Trials of a nanobody against RecO

A tyrosine, the first of a pair in a lysine-rich loop, marks this site on the DNA repair protein RecO from Erysipelothrix. A short strand lies nearby, along with helices bearing leucines and methionine. Every structure and outcome here was computed, with effects on binding predicted from modelled interfaces and never measured.

Target, possibly a single domain of RecO: MNNSDEGFVISTTPYREHDCMVHFLGKEYGLIRFVLPGYYKPKSKQGSLGLEFSQVRYRFNFQENRLNRILNGELIEGYLHQRTDLEWLMMMSLASEITVRTYDPSAHFYFYDHIALLFSSNNLMKAMIEFIVGIIKHQGFTPDISGCVVCGSQHINTFSIERGGYLCTMHSPAYVKDSKELLLAMKGLFIGAEIDAFLETIELTPVLERLVKYLEYHGDYRFNSWKLISGM

Starting nanobody: EVQLVESGGGLVQPGGSLRLSCAASGFTFIIYTMAWFRQAPGKEREFVAESKLFGITNYGASVVGRFTMSRDDSKNTVYLQMNSLRAEDTAVYYCAAALPGAGLDGFKYWGQGTLVTVSS

Folding the sequences together gives this model.
């Protein structure tokens, strides 16, 4: 039985002396690991099939609960222009790690569609924020942005990761105050209000940072790519 | 003009150590995956180590635990510290550079190689 799928190369790592292991997000088969034979061999015809953050078509014989091997395939899109942009590489690394760590087959098309959007997006920060918001919702960690989580006050001072939502001044930790822009972004992102225009008017880095840390805290994740990005 | 220049090869006894260097020029060093490959006489070239963006390093199974790759972006240089050397580590060692995730076809830039001989 010959199987074929198109999808995205999420990561590659060395495997044995000449091969690599590919994490592949396939349109039909979901998130799968493959062996790509001969990846490191001289003059390998398979070298382009292991390009991280690319779109490929793979051909393989699928066997459940086994490590499958790539027989052959084609590079559909290599994003060669984008690879000279450090921000693109940083966002692709983060998106790929989040996908591997949080992937749920029941939400496959959410992951596939968002990865496809991210890899080709002109607004990487916004696309990443929206990707993470949906994962937070799917995992059941939706924050309470209806008012202070302790008392219900509408006089909001901070968005608390640990408390899972808004806090008023009375219930905020000492010396903590969040910007109005951050607080409005969190409300719009989780209520589903028309948020696109607003996000284009503010600095998105603080929003992304808060969302990544929120997902890490509530999901008990540690995203190595974020640690590296934020230390830059 | 892209150039990769290896140095530090030589003769060493089994159990010894050696440090290889590869100086790079002619490209934006920080975004490239840098790698070491080796080729022993009569054998195919094999992957030794790679250093990806963000300092992520991966090693071939035959050298893990004994070799350490590092990179100095300020000097556009990568290093391979080789410890506990064995006779089977005898090979010409090549420095190579590629955009992230490429295989040998994507490793477009190669040095001329430096010989390491492990012999008593």
């Amino acid at each position: 039985m010959n199987n074929s799928d198109e999808g995205f190369v999420i990561s590659t790592t060395p495997y044995r002396e000449h091969d690599c292991m590919v994490h592949f997000l396939g349109k039909e088969y979901g998130l799968i690991r493959f062996v790509l034979p001969g990846y490191y061999k001289p003059k390998s015809k398979q070298g382009s099939l292991g390009l991280e953050f690319s779109q490929v078509r793979y051909r393989f014989n699928f066997q459940e609960n086994r490590l499958n091997r790539i027989l052959n395939g084609e590079l559909i899109e290599g994003y060669l222009h984008q690879r000279t942009d450090l921000e693109w590489l940083m966002m692709m690394s983060l998106a790929s790690e989040i996908t591997v760590r949080t992937y749920d087959p029941s939400a496959h098309f959410y992951f596939y569609d968002h990865i496809a959007l991210l890899f080709s997006s002109n607004n990487l920060m916004k696309a990443m924020i929206e990707f993470i918001v949906g994962i937070i919702k799917h995992q059941g960690f939706t924050p309470d942005i209806s008012g202070c989580v302790v008392c219900g006050s509408q006089h909001i001072n901070t968005f608390s990761i640990e408390r899972g939502g808004y806090l008023c001044t009375m219930h905020s930790p000492a010396y903590v105050k969040d910007s109005k822009e951050l607080l409005l972004a969190m409300k719009g992102l989780f209520i589903g209000a028309e948020i696109d225009a607003f996000l284009e008017t503010i600095e998105l880095t603080p929003v992304l940072e808060r969302l990544v840390k929120y997902l890490e805290y509530h999901g008990d994740y540690r995203f190595n790519s974020w640690k590296l990005i934020s230390g830059m | 003009e892209v150039q990769l220049v290896e140095s530090g090869g030589g003769l060493v006894q089994p159990g010894g150590s050696l440090r290889l260097s590869c100086a790079a020029s002619g490209f934006t060093f920080i975004i490239y995956t840098m790698a070491w490959f080796r080729q022993a006489p009569g054998k195919e070239r094999e992957f030794v180590a790679e250093s990806k963006l963000f300092g992520i390093t991966n090693y071939g199974a035959s050298v893990v635990g004994r070799f350490t790759m590092s990179r100095d972006d300020s000097k556009n240089t990568v290093y391979l510290q080789m410890n506990s050397l064995r006779a089977e580590d005898t090979a010409v060692y090549y420095c190579a550079a590629a955009l992230p995730g490429a295989g040998l076809d994507g490793f477009k830039y190669w040095g001329q190689g430096t010989l390491v001989t492990v012999s008593s």

Numbering runs sequentially along each chain, without an antibody scheme. Each trial mutated the incumbent, the best binder so far, and mutations were carried forward only if the variant beat it.

1. G103L with L104T, both in CDR3, was likely a setback. In the starting binder, the backbone of Gly103 hydrogen-bonded to target Tyr39, while Leu104 rested against target Lys41 and Pro42. The variant could not be docked with confidence, so its contacts offered no explanation.

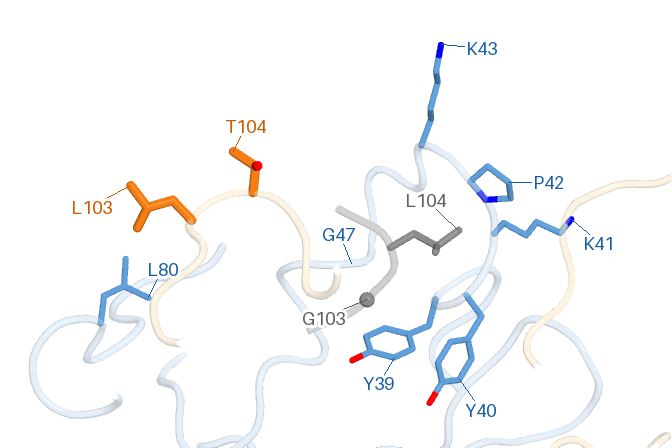
G103L and L104T, laid onto the earlier pose near target Tyr39, Lys41 and Pro42, with old side chains gray, new ones orange and target residues blue. Only one of the repeated predictions is pictured each time, with dashes for its possible hydrogen bonds; the text counts only contacts that most of the models share.

2. Compared with the incumbent, the binder carrying F54L and L104G showed a large gain in predicted affinity. In CDR2, Leu54 kept the phenylalanine's contacts with target Met90 and Leu228, exchanging Met232 for Ser225 and Ile229. Gly104 gave up Lys41 and Pro42 but formed a backbone-to-backbone hydrogen bond with target Tyr39. Shedding the side chain may have let CDR3 approach more closely, although neither mutation was tested alone. This variant became the incumbent.

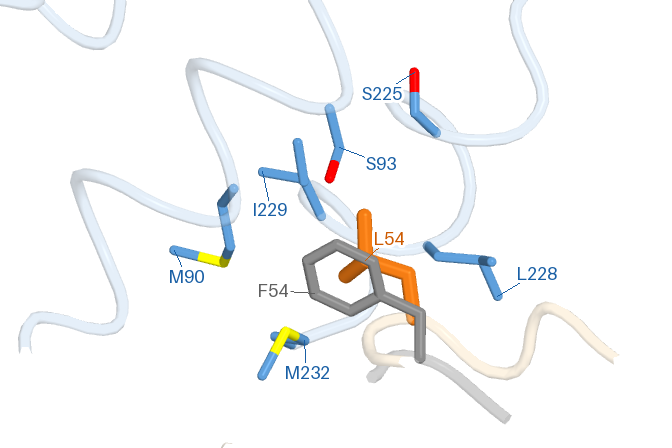
F54L among target Met90, Ser225, Leu228, Ile229 and Met232.

3. For the variant with T57A, P100A, A102W and K108Q, predicted affinity improved. In CDR3, Ala102 had only grazed target Tyr39 and Leu51, whereas Trp102 lay against Gly47, Ser48 and Leu51, plausibly filling unused space with its broad ring. Ala100 preserved the proline's backbone hydrogen bond to target Arg83 and its contact with Leu89. Positions 57 and 108 had no lasting contact before or after. All four mutations were carried forward, with the credit unassigned.

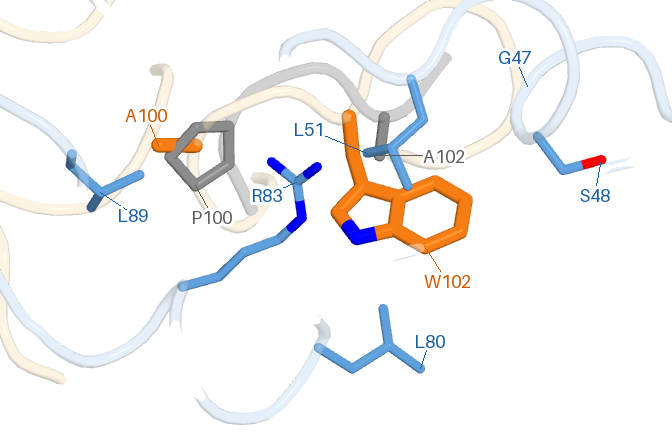
A102W and P100A near target Gly47, Ser48, Leu51, Arg83 and Leu89.

4. L53V with L54F, in CDR2, seemed to help binding in the model. Leu54 had been touching target Ser225, Leu228 and Ile229; the restored phenylalanine spread across Leu86, Leu89, Met90, Ser93, Leu228, Ile229 and Met232, a largely hydrophobic surface suited to an aromatic ring. Position 53 left target Leu89 and merely brushed Ser93, so the smaller valine perhaps made room. Binder Asp105 also gained a backbone hydrogen bond with target Tyr39. This became the incumbent.

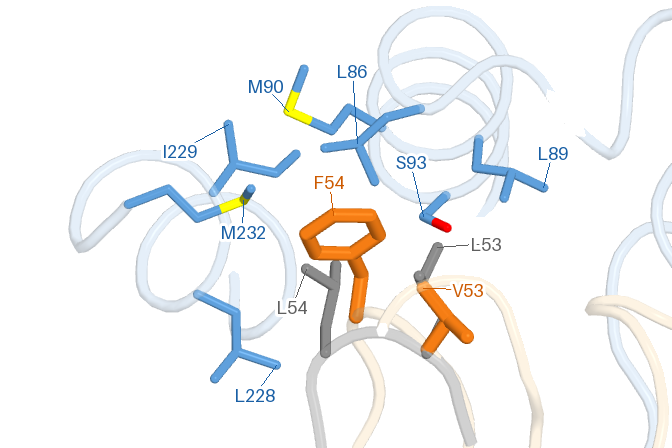
L53V and L54F beside target Leu86, Leu89, Met90, Ser93 and Leu228.

5. Here I31H, G55T, A100Q and G101S sharply lowered predicted binding. In CDR1, His31 retained target Thr84 but swapped Leu89 for Leu86. Gln100 moved to target Leu80, losing the Arg83 hydrogen bond and the Leu89 contact, and Ser101 bonded to Tyr39 instead of the backbone of target Glu52. Thr55 made only glancing contacts. Binder Asp105 lost bonds too, suggesting that CDR3 had shifted as a whole.

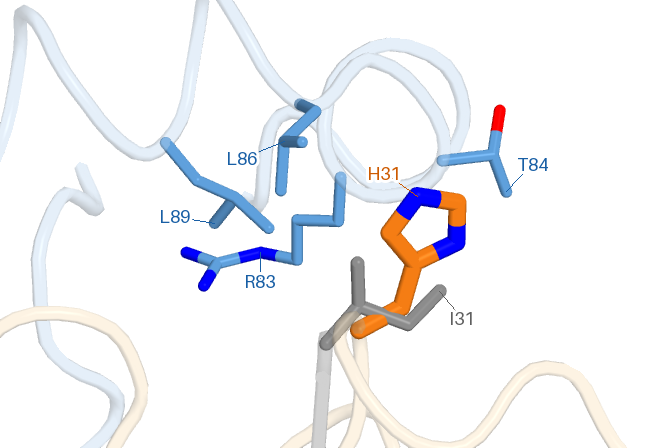
I31H near target Thr84, Leu86 and Leu89.

6. The predicted affinity of the N58Y and D105L variant, set against the incumbent, came out far behind. Asp105 in CDR3 had hydrogen-bonded to the backbone of target Tyr39, Ser44, Lys45 and Gly47; Leu105 simply leaned on Ser44. A carboxylate can accept bonds from a loop's backbone amides, which leucine's side chain cannot. In CDR2, Tyr58 added target Thr13 to the existing Pro14 contact.

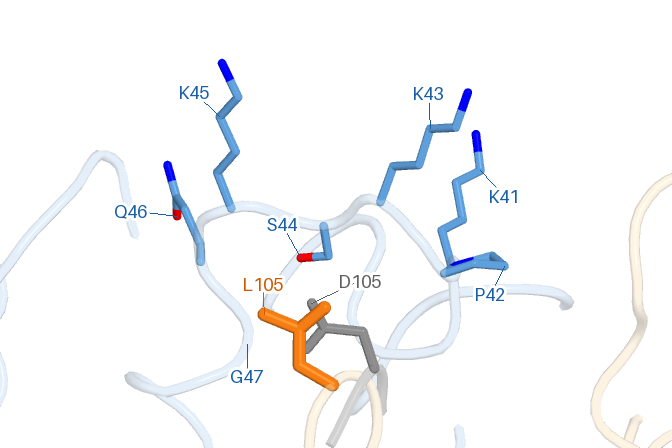
D105L against the target stretch from Lys41 to Gly47.

7. N58L with G104L was likely a major setback. Leu58 also reached target Thr13 alongside Pro14, while Leu104, like the glycine, only skimmed Tyr39 and Tyr40. The visible losses lay elsewhere: binder Asp105 gave up its bonds to target Tyr39 and Lys45, and binder Ile56 left Asn224. A side chain at 104 may have disturbed its neighbour, though position 58 could also have contributed.

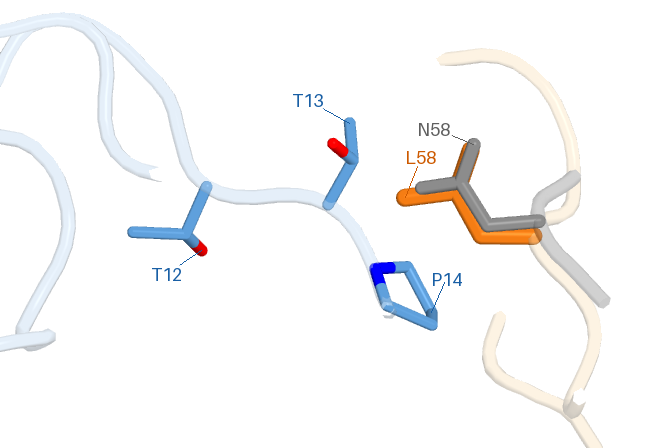
N58L beside target Thr12, Thr13 and Pro14.

8. Relative to the incumbent, the binder carrying N58Q, Y59S, G101T and G103P showed a large loss of predicted affinity. Thr101 traded the backbone bond with target Glu52 for contact with Leu80 and Arg83. Pro103, which is rigid and has no amide hydrogen, lost the bond to target Tyr39. Between them, Trp102 slipped off target Leu51 and Leu80, suggesting that the flanking glycines had helped seat it. Gln58 added target Thr13, and position 59 remained marginal.

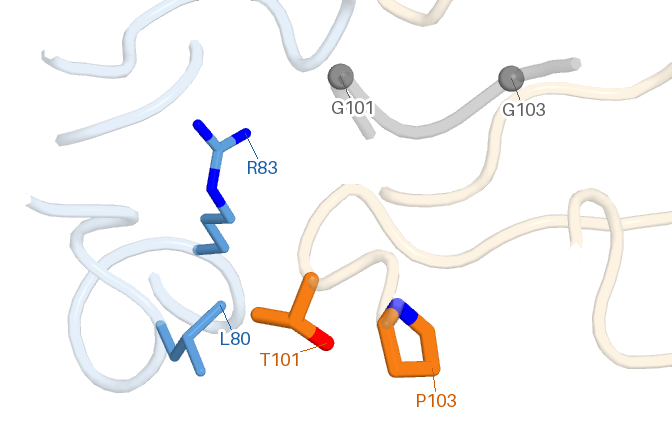
G101T and G103P near target Leu80 and Arg83, with the old binder laid onto the new pose.

9. For the G103V and G104F variant, predicted affinity declined steeply. Val103 touched target Tyr39 without glycine's hydrogen bond, and Phe104 found Ser48 and Leu75. Binder Trp102 moved from target Gly47 and Ser48 to Gly78 and Arg83, while Gly101 lost its bond with target Glu52. The added hydrophobic contact apparently could not pay for a rearranged loop.

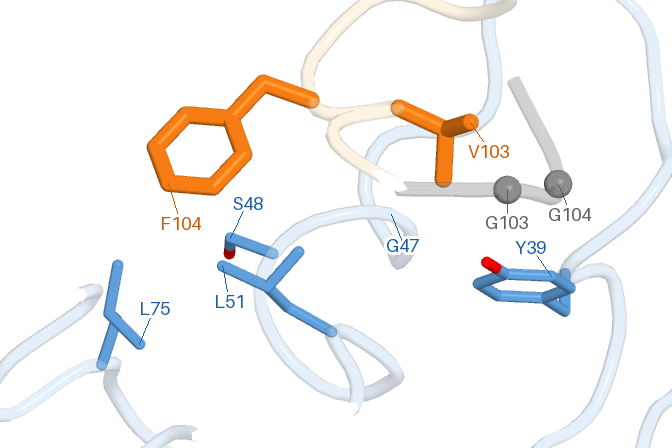
G103V and G104F near target Tyr39, Ser48 and Leu75, with the old binder laid onto the new pose.

10. G55A with L99I seemed not to matter for predicted binding. Ala55 in CDR2 grazed target Leu228 as glycine had, and Ile99 in CDR3 took over leucine's contact with Arg83. Binder Val53 gained a backbone hydrogen bond to target Ser93, without evident benefit. These conservative changes appeared to be tolerated, but the incumbent stayed.

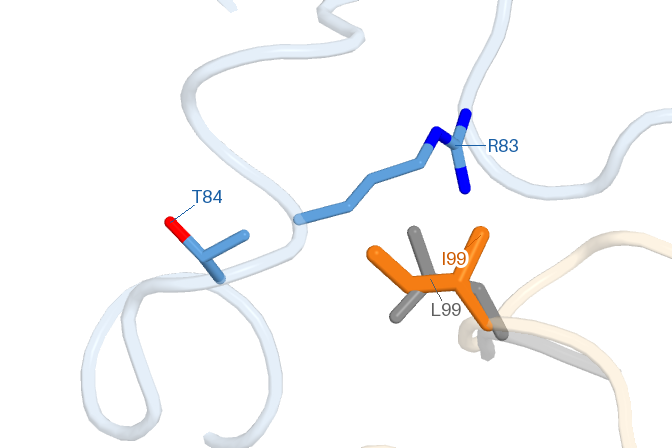
L99I beside target Arg83 and Thr84.

11. Here G55L and G101S greatly lowered predicted binding. Leu55 gained contact with target Ser93, but Ser101 again bonded to Tyr39 in place of target Glu52. Binder Ala100 lost its hold on target Arg83 and Leu89, and Trp102 lost Leu80. The resemblance to trial 5 pointed toward the shared serine, although position 55 changed both times.

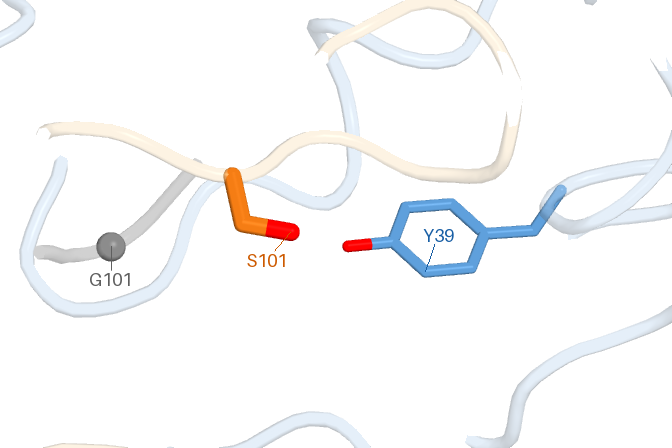
G101S near target Tyr39, with the old binder laid onto the new pose.

12. The predicted affinity of the G101V and D105G variant came out behind the incumbent's. Val101 made the same switch from target Glu52 to Tyr39, and binder Ala100 again let go of Arg83 and Leu89. Gly105 lost aspartate's hydrogen bonds and only brushed target Lys41 and Pro42. The contacts did not explain why this decline was milder than in trials 6 and 11.

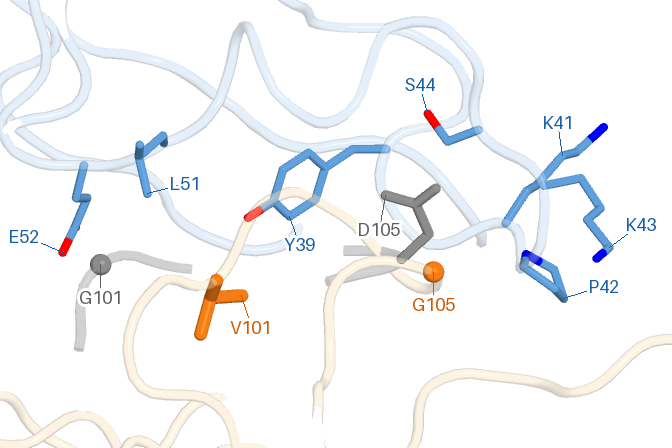
G101V and D105G near target Tyr39, Lys41, Pro42 and Glu52.

13. F54M with G104A was likely a severe setback. Met54 kept much of phenylalanine's hydrophobic patch but missed target Leu86 and Leu89. Ala104 made only faint contacts from target Tyr39 to Pro42, yet binder Ala100 and Gly101 lost their bonds to target Arg83 and Glu52. Even a methyl group at 104 may have unsettled CDR3, though its effect was not separated from the loss of the ring.

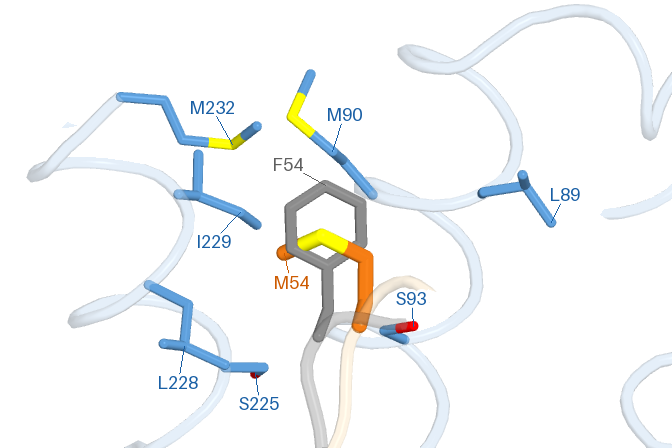
F54M among target Leu89, Met90, Leu228, Ile229 and Met232.

14. Against the incumbent, the binder carrying K52F, F54Y, N58Y and A100I showed a large drop in predicted affinity. Binder Lys52 in CDR2 had hydrogen-bonded to target Thr12 and formed a salt bridge with target Glu52, neither of which a phenyl ring can do. Tyr54 added a hydroxyl at a hydrophobic site, and positions 58 and 100 grew bulkier beside target Pro14 and Leu89. No reliable pose emerged, so the cause remained uncertain.

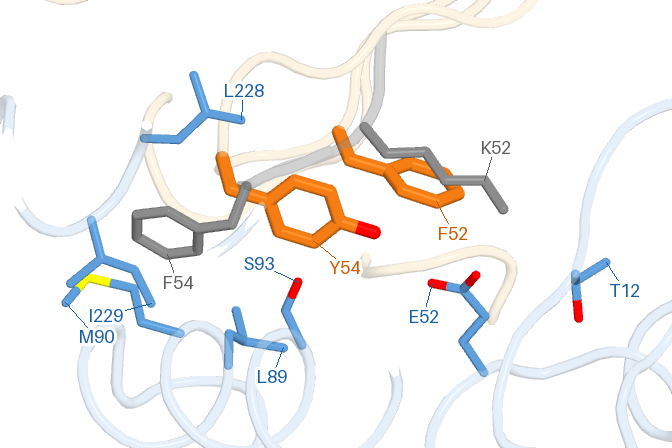
K52F and F54Y near target Thr12, Glu52, Met90 and Leu228.

15. For the E50K and G55T variant, both changes in CDR2, predicted affinity declined heavily. Binder Glu50 had hydrogen-bonded to target Tyr40; Lys50 turned instead to the backbone of Thr12, and binder Lys52 lost its own bonds to that residue. The two lysines plausibly repelled each other and competed for one partner. Thr55 gained a hydrogen bond to target Ser93, which did not rescue the variant.

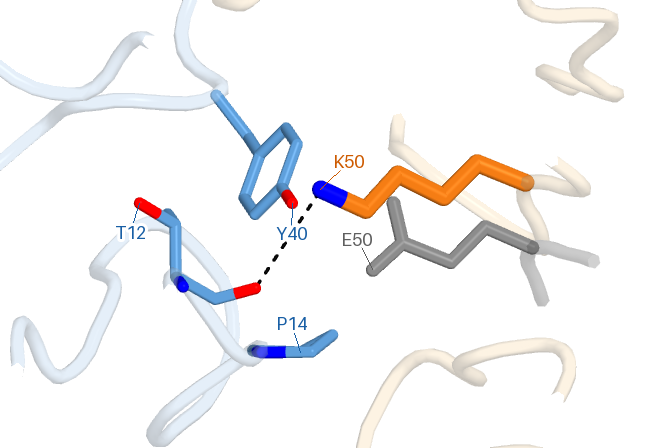
E50K near target Thr12, Pro14 and Tyr40.

16. G55S with G103K seemed to hurt binding in the model. Ser55 stayed at the edge of target Leu228, much like glycine. Lys103 lost the backbone bond to target Tyr39 and hardly reached Gly47 and Ser48. Binder Gly101 parted from target Glu52, and Trp102 from Ser48 and Leu51, again suggesting that the loop fitted best with glycine at 103.

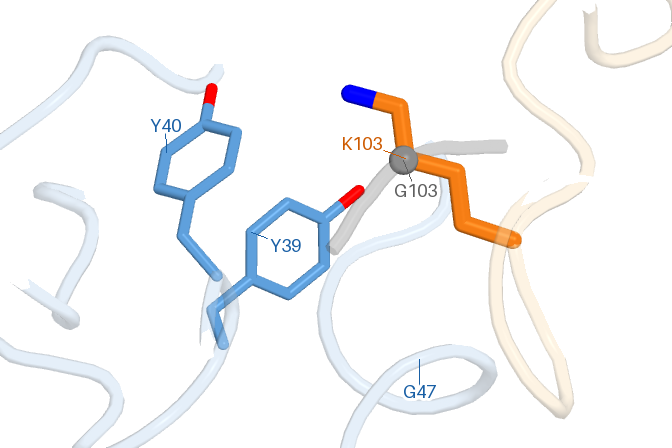
G103K near target Tyr39, Tyr40 and Gly47, with the old binder laid onto the new pose.

17. Here K52E and L99H markedly lowered predicted binding. The first replaced the lysine bonded to target Thr12 and Glu52 with an acid, presumably turning a salt bridge into repulsion. The second put a polar ring where leucine had rested against target Arg83. The model found no trustworthy pose, so both explanations rested on chemistry alone.

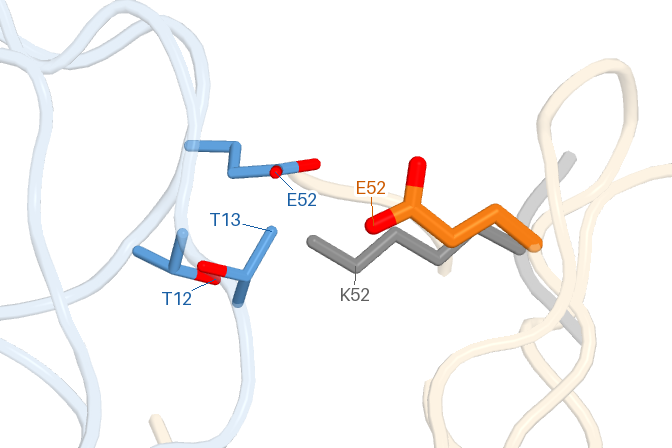
K52E, laid onto the earlier pose near target Thr12, Thr13 and Glu52.

The best design was the one from trial 4, with a confidently modelled interface and predicted binding far stronger than at the start. It carried L53V, T57A, P100A, A102W, L104G and K108Q, with position 54 back at phenylalanine.

Final nanobody: EVQLVESGGGLVQPGGSLRLSCAASGFTFIIYTMAWFRQAPGKEREFVAESKVFGIANYGASVVGRFTMSRDDSKNTVYLQMNSLRAEDTAVYYCAAALAGWGGDGFQYWGQGTLVTVSS

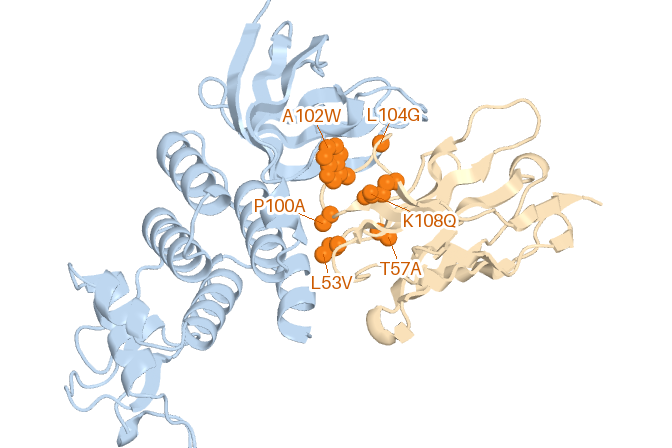
The final complex, with the target pale blue, the binder pale orange and side chains that differ from the start as orange spheres.

Although mutations always came in groups, the predictions favored a consistent binder. It had phenylalanine at 54 against the target's hydrophobic helices, and tryptophan at 102 over target Gly47, Ser48, Leu51 and Leu80. Glycines at 101, 103 and 104 appeared to let CDR3 settle and bond through its backbone to target Glu52 and Tyr39, with alanine at 100 holding Arg83. The favored polar anchors were binder Asp105 for the target backbone around Ser44 to Gly47, binder Lys52 for target Thr12 and Glu52, and binder Glu50 for target Tyr40. Aliphatic side chains at 31 and 99 completed the contact with the helices.

The predictions argued against adding side chains at those CDR3 glycines, removing or reversing the anchors' charges, and enlarging binder Asn58. Variants that gained new contacts while disturbing the existing hydrogen bonds of CDR3 were repeatedly predicted to bind more weakly.